Substitutions in an antibody Fv directed at a RidA family protein

The target was a RidA family protein from Actinomycetes. Its site was made up of loops offering exposed backbone, a lysine, several acidic residues and a hydrophobic patch.

Target sequence: MSRRSIEIPGLHHGKAPIPQASLVGPLLVSSGINGLDPDSGTVPETVDGQVSLIFSNIGRILEAAGGAVGDIAKLTFFVRDRAARAVIDPHWVAMFPDAASRPARHTLEQPLADPLLIQCELIAYVAAL

Starting Fv: VH: EVQLVQSGAEVKKPGSSVKVSCKASGGTFSDFFISWVRQAPGQGLEWMGVIGVSSGKTNYAQKFQGRVTITADESTSTAYMELSSLRSEDTAVYYCARERYRSYLLDYWGQGTLVTVSS VL: NFMLTQPHSVSESPGKTVTISCTRSSGSIDSEFVQWYQQRPGSAPTTVIYEDKNRPSGVPDRFSGSIDSSSNSASLTISGLKTEDEADYYCQSYDSDLDIAVFGGGTKLTVL

Computed backbone of the complex, before any changes:
């Protein structure tokens, strides 16, 4: 079983030698997914803006791996403030509208380096592989 | 298509202060980090400091610590740089630029503001 | 903190290739991205290379950037030189300990 690093142009962790995700067979596991706009290179200073970009970036990672939203098994959110859960919810429901077919979700409160207010990790099983 | 437009040239006496403005259009100003860079005549680029617009958090190069103040006004989409206790060595073109997250690229620059310090 | 050292000037004939170096005095050149800016007289700088090796839209592919860990340096290479390439060139990196940007001293490129 070979491992392939998933890279997305414009998404990065500075110069740290970390891909956006790693694909081992059908198993896709991401690094920290930030609210970074890959086109402008900016991170919004609001939780609303960062959540919107995180969900877009999840889509980019899945596409690069040959996966789809239906392949997502779990999303983990790291937040400075638990109030961010209310901001996550409408995006979560939009991506996973079928209540009987939602991935696992967990939210952890912790410090994040400025300007990050929220960060996400994903685990997916890419069924097409 | 971010544009940064700066205030006009200024002539100042030694010991005074100058405040240069940098008005942004395009993009979402509250998300910006705005850096200030100066260039004395015939000299290179010198980074002065940065502000995160929404947080108001600043960081300054040691050389300017205590003399420079960078601010931002979200309601007017304008950043400001104030340099105090001016000397003839502060004669330079002052640029604002937008700084990208974690790469620290200055991707959009203002046109520059000439500040001349003379008696 | 560290400095970035560039040659004061370089020159070369049209059609030839020039390389402008940017050497970091302490710490590793690999620790942070290097940007390259072009500045023509009377104008603000513009980006020709960002994040070590990437070209912005509109920058010709004859501009390239590279990192050499063994000499602790970055390089800007311009092949197929044209007279419009005559400008000042600056490298820039970042000091993560002090959270400041650092510019090289600049290089004047003359195309003869």

All structures and changes in binding were predictions rather than measurements. Residues are numbered sequentially along each chain, and each mutant was compared with the incumbent, the best design up to that point.

The first mutant, heavy-chain Asp31Leu with Arg100Ser, was predicted to bind worse. Asp31 in CDR-H1 had rested against target Pro44, while Arg100 in CDR-H3 had hydrogen-bonded to the backbone of target Asp39 and Ser40. Serine was probably too short to do likewise, but the mutant could not be placed reliably, and neither substitution was tested alone.

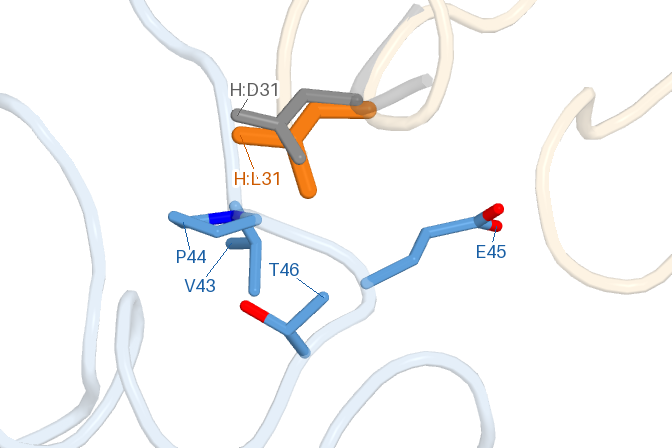
Heavy-chain Asp31Leu is laid onto the earlier pose near target Pro44 and Glu45, with the old side chain gray, the new one orange and target residues blue. Only one of the repeated predictions is pictured each time, with dashes for its possible hydrogen bonds; the text counts only contacts that most of the models share.

Computed binding after light-chain Glu32Asp was weaker. This CDR-L1 residue had bonded to target Lys15 through its backbone. The new arrangement was uncertain, but conserving the charge was apparently not enough.

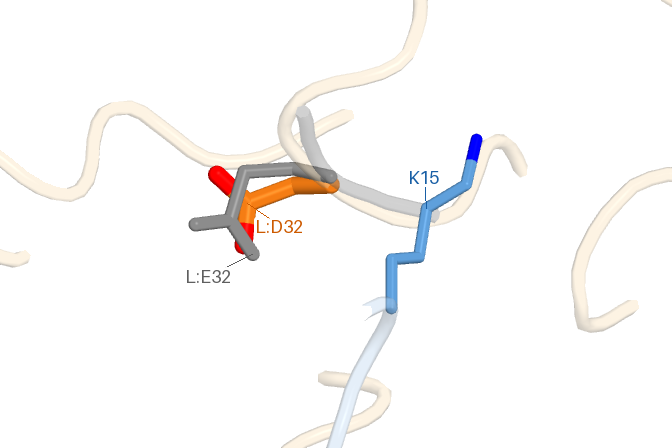
Light-chain Glu32Asp is shown with target Lys15.

The heavy-chain Asp107Gln mutant was expected to bind less strongly than the incumbent. Asp107 in CDR-H3 had only grazed target Ser40, and with no dependable model of the mutant complex, the contacts left the loss unexplained.

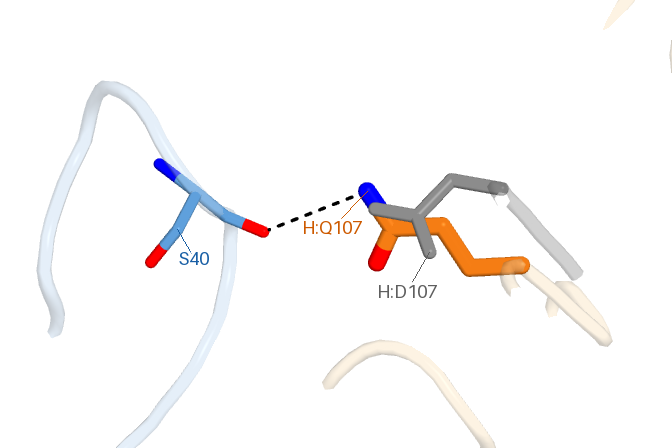
Heavy-chain Asp107Gln is shown with target Ser40.

In silico, heavy-chain Arg98Lys with Asp107Tyr lowered affinity greatly. Arg98 in CDR-H3 had bonded to the backbone of target Ser40 and lain against Thr42. Lysine lacks arginine's broad hydrogen-bonding group, but the bulky tyrosine could also have been responsible, and no trustworthy structure emerged.

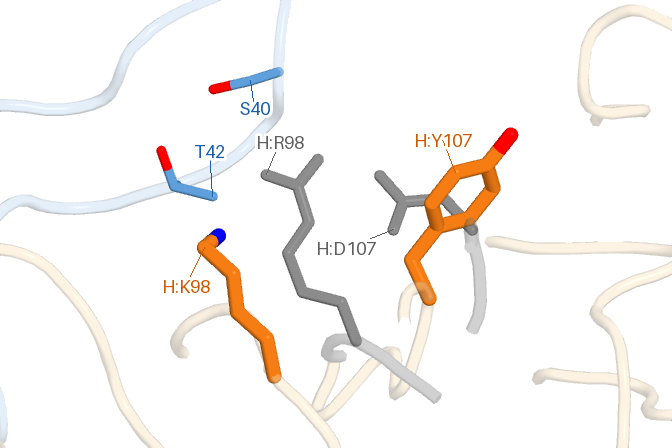
Heavy-chain Arg98Lys and Asp107Tyr are shown with target Ser40 and Thr42.

The light-chain Glu32Leu mutant was predicted to bind worse. Its placement was unresolved, as was the fate of the backbone bond to target Lys15. Since aspartate had also fallen short, both the length and the polarity of glutamate may have mattered.

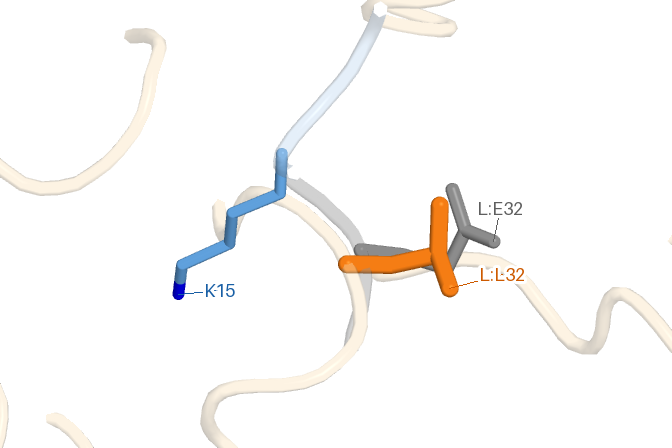
Light-chain Glu32Leu is shown with target Lys15.

Modelled binding after light-chain Asp52Pro was weaker. The substitution removed the CDR-L2 carboxylate that had formed a salt bridge with target Lys15. Proline may also have distorted the loop, although the model was too uncertain to tell.

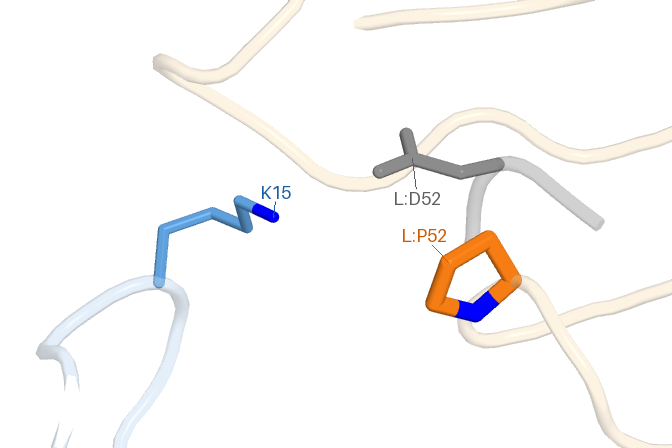
Light-chain Asp52Pro is shown with target Lys15.

The mutant combining heavy-chain Tyr101Trp and light-chain Phe33Trp was expected to bind far more strongly, and it replaced the starting design as the incumbent. In CDR-H3, Trp101 kept the tyrosine's backbone bond to target Gly41 and its packing against Leu36, Val43 and Pro115, gave up Thr42, and added His12 and Leu116. In CDR-L1, Trp33 retained target Gly14 and Lys15 and also reached His12. Larger rings plausibly buried more surface, but this mutant could not separate their contributions.

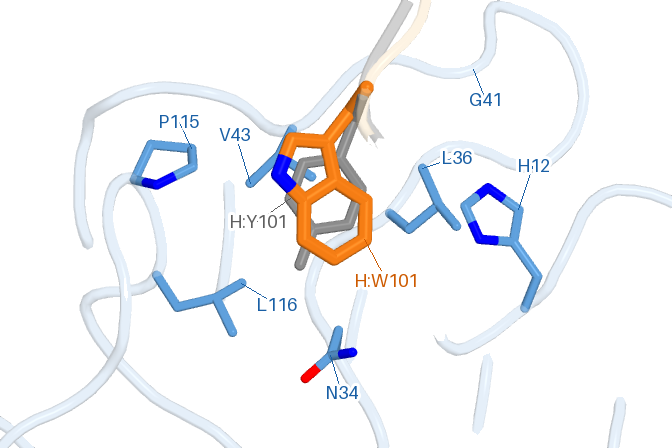
Heavy-chain Tyr101Trp is shown with target His12, Leu36, Val43, Pro115 and Leu116.

In silico, heavy-chain Ser30Gly raised affinity, and it was carried forward. Both residues at this CDR-H1 position merely brushed target Glu45, but the surroundings changed. Heavy-chain Asp31 gained contact with target Val43 and a bond to the Glu45 backbone, and heavy-chain Arg100 settled against target Ser40. Target Glu45 meanwhile lost its packing with heavy-chain Phe33 and its bonds to the Ser54 and Ser55 backbones. Glycine's flexibility may have permitted a better fit.

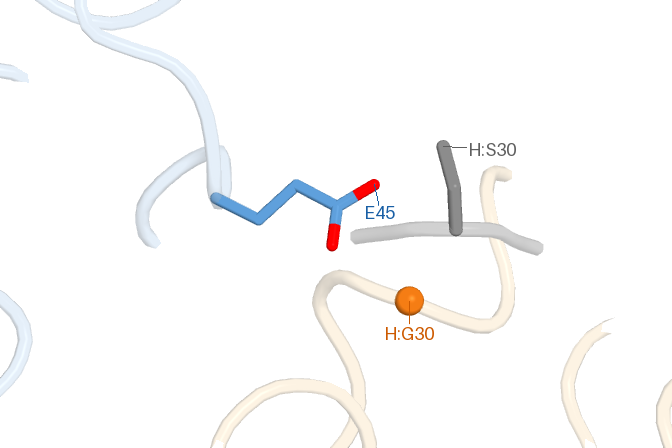
Heavy-chain Ser30Gly is shown with target Glu45.

The light-chain Asp30Gly mutant was predicted to bind worse. The backbone bond from this CDR-L1 position to target Lys15 survived, so the cost may have come from a looser loop or from less negative charge near the lysine.

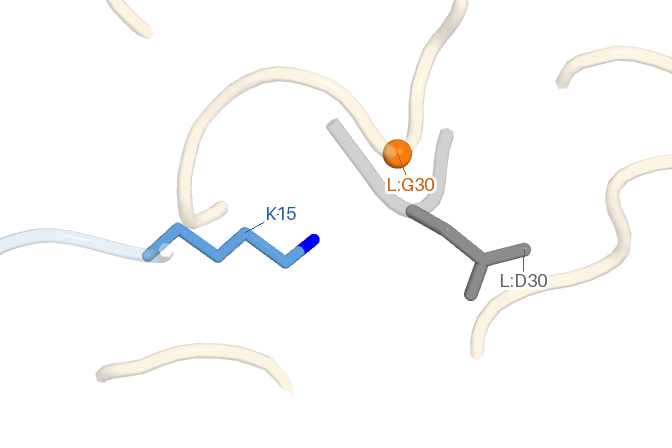
Light-chain Asp30Gly is shown with target Lys15.

Computed binding after heavy-chain Leu105Tyr was much weaker. Neither residue touched the target consistently, yet the contact changes that had accompanied heavy-chain Gly30 were all reversed. The larger side chain may have disturbed packing around CDR-H3 and shifted the interface indirectly.

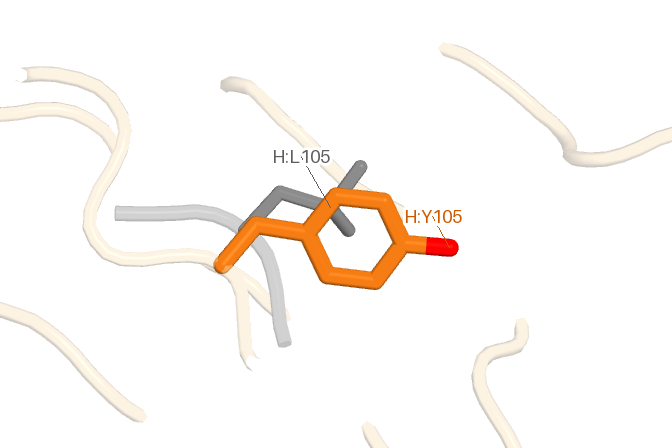
Heavy-chain Leu105Tyr is shown with no target residue close enough to draw.

The heavy-chain Trp101Tyr mutant was expected to bind about as strongly as the incumbent, which kept its tryptophan. Tyrosine preserved the contacts with target Leu36, Gly41, Val43 and Pro115, lost Leu116, and bonded through its backbone to His12. Either ring therefore seemed to suit this largely hydrophobic patch, suggesting that light-chain Trp33 had supplied much of the earlier joint gain.

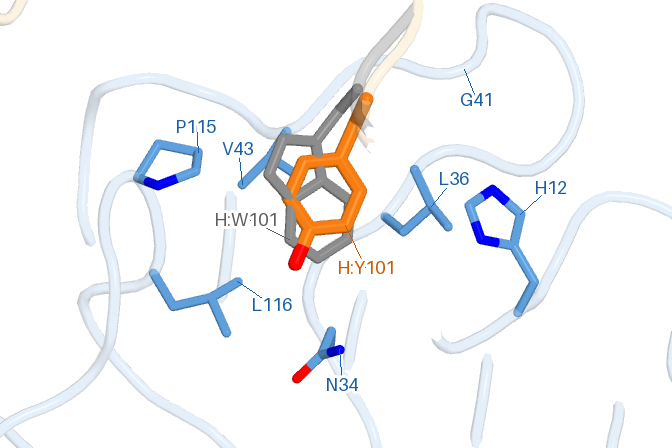
Heavy-chain Trp101Tyr is shown with target His12, Leu36, Val43, Pro115 and Leu116.

In silico, light-chain Ser31Gln lowered affinity. Both residues made only glancing contact from CDR-L1 to target Lys15. Elsewhere, heavy-chain Ser54 lost its packing against target Glu45, but nothing local explained the result.

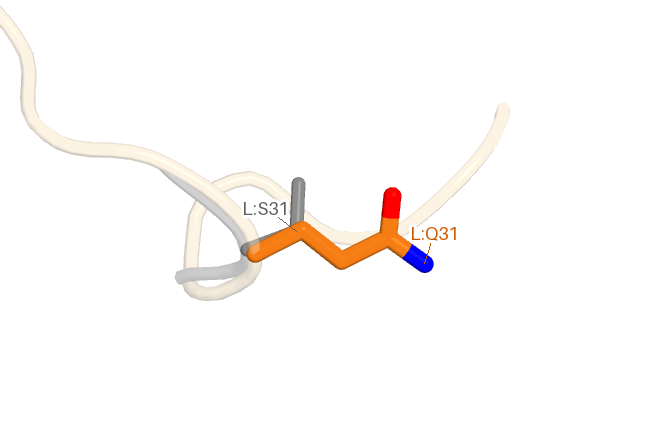
Light-chain Ser31Gln is shown with no target residue close enough to draw.

The mutant with heavy-chain Ser54Trp and Arg102Asn was predicted to bind far worse. In CDR-H2, Trp54 lay against target Glu45 and Pro115 but lacked serine's hydrogen bond to Glu45. In CDR-H3, Arg102 had bonded to the target His13 backbone and touched Gly14, whereas Asn102 bonded to the Gly10 backbone and touched His12 and Leu36. New bonds from heavy-chain Arg100 to target Pro38 and from light-chain Glu51 to target His12 apparently did not compensate. Either substitution could have caused the loss.

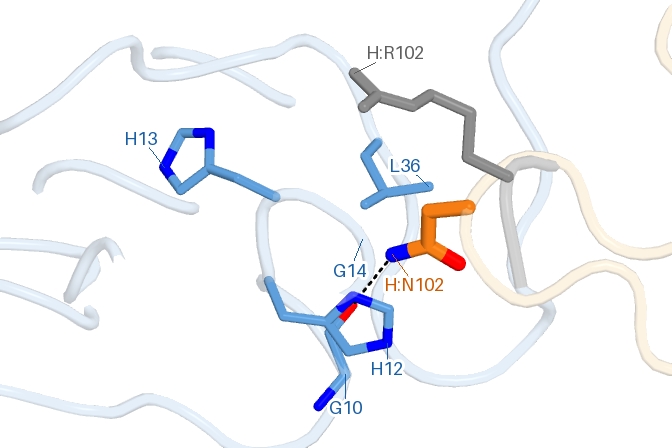
Heavy-chain Arg102Asn is shown with target Gly10, His12, His13, Gly14 and Leu36.

Modelled binding after heavy-chain Gly30Asn was weaker. Asparagine, like glycine, hardly met target Glu45. However, heavy-chain Asp31 and Arg100 lost the contacts gained with glycine, and heavy-chain Ser54 and Ser55 bonded to Glu45 again. This resembled the arrangement with serine, supporting the inference that the loop fitted best without a side chain here.

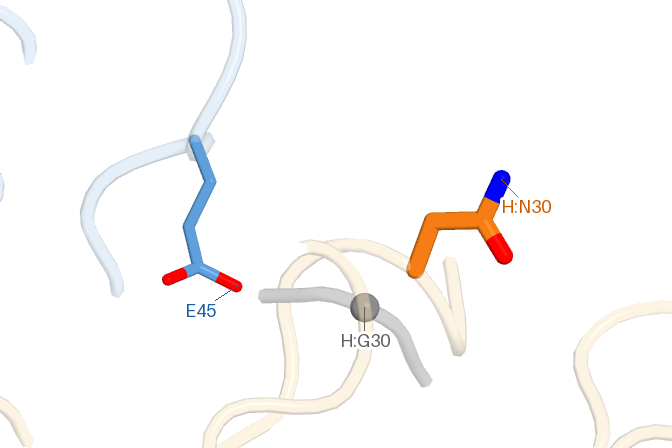
Heavy-chain Gly30Asn is shown with target Glu45.

The heavy-chain Gly52Ile mutant was expected to bind more strongly, and it became the incumbent. Glycine in CDR-H2 had made no lasting target contact, and isoleucine only skimmed Asp114. Nevertheless, heavy-chain Lys57 now packed against target Asp114 and heavy-chain Trp101 against target Asn34, although light-chain Glu32 lost its bond to target Lys15. Isoleucine may have filled space and supported neighbouring side chains.

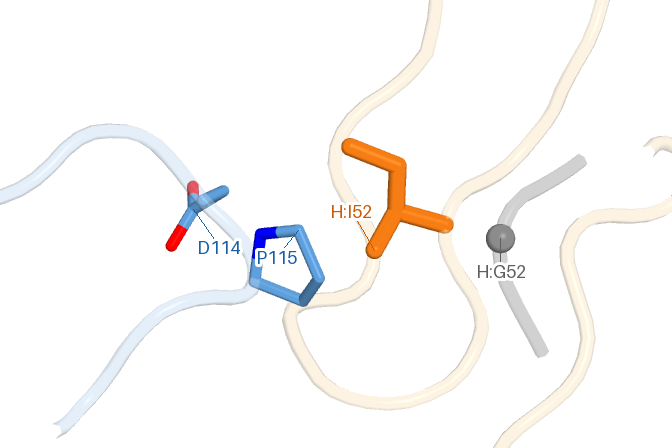
Heavy-chain Gly52Ile is shown with target Asp114 and Pro115.

In silico, heavy-chain Gly30Ser with Arg102Gln lowered affinity. Ser30 gained packing and a hydrogen bond with target Glu45, a close approach of like charges between Glu45 and heavy-chain Asp31 disappeared, and light-chain Glu32 recovered its bond to target Lys15. Gln102 still touched target Gly14 but bonded to its backbone instead of that of His13. Losing either glycine's flexibility or arginine's reach and charge may have outweighed these apparent gains.

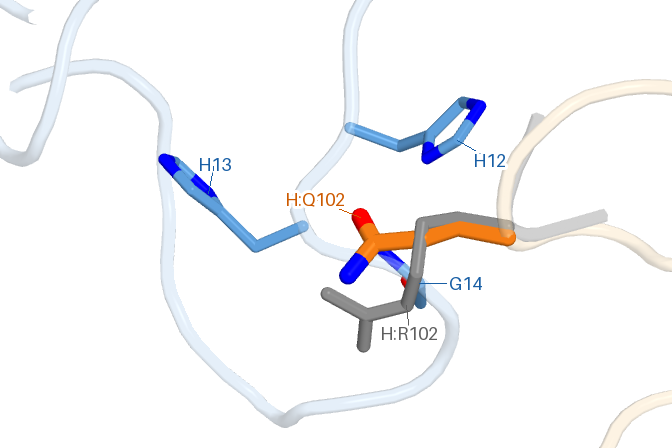
Heavy-chain Arg102Gln is shown with target His12, His13 and Gly14.

The best design overall carried heavy-chain Ser30Gly, Gly52Ile and Tyr101Trp with light-chain Phe33Trp. It was predicted to bind far better than the start, and its interface was modelled with confidence.

Final Fv: VH: EVQLVQSGAEVKKPGSSVKVSCKASGGTFGDFFISWVRQAPGQGLEWMGVIIVSSGKTNYAQKFQGRVTITADESTSTAYMELSSLRSEDTAVYYCARERWRSYLLDYWGQGTLVTVSS VL: NFMLTQPHSVSESPGKTVTISCTRSSGSIDSEWVQWYQQRPGSAPTTVIYEDKNRPSGVPDRFSGSIDSSSNSASLTISGLKTEDEADYYCQSYDSDLDIAVFGGGTKLTVL

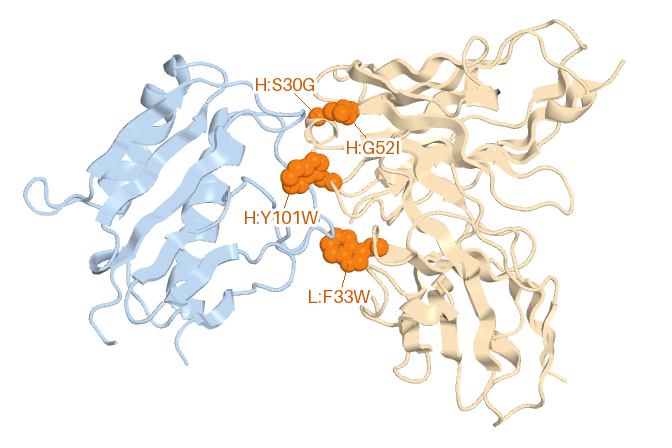
The final complex is shown with the target pale blue, the binder pale orange and side chains that differ from the start as orange spheres.

The predictions favored two aromatic anchors: tryptophan or tyrosine at heavy-chain 101 against target Leu36, Val43 and Pro115, and tryptophan at light-chain 33 against target His12, Gly14 and Lys15. Salt bridges joined light-chain Asp52 to target Lys15 and heavy-chain Lys57 to target Asp114. Heavy-chain arginines 98, 100 and 102 supplied long hydrogen-bond donors to exposed target backbone, although none was varied alone.

Around these contacts, the predictions favored glycine at heavy-chain 30 and isoleucine at 52. They argued against replacing light-chain Asp30, Glu32 or Asp52 or heavy-chain Asp107, and against enlarging heavy-chain Leu105 or light-chain Ser31, even though several of these residues scarcely met the target.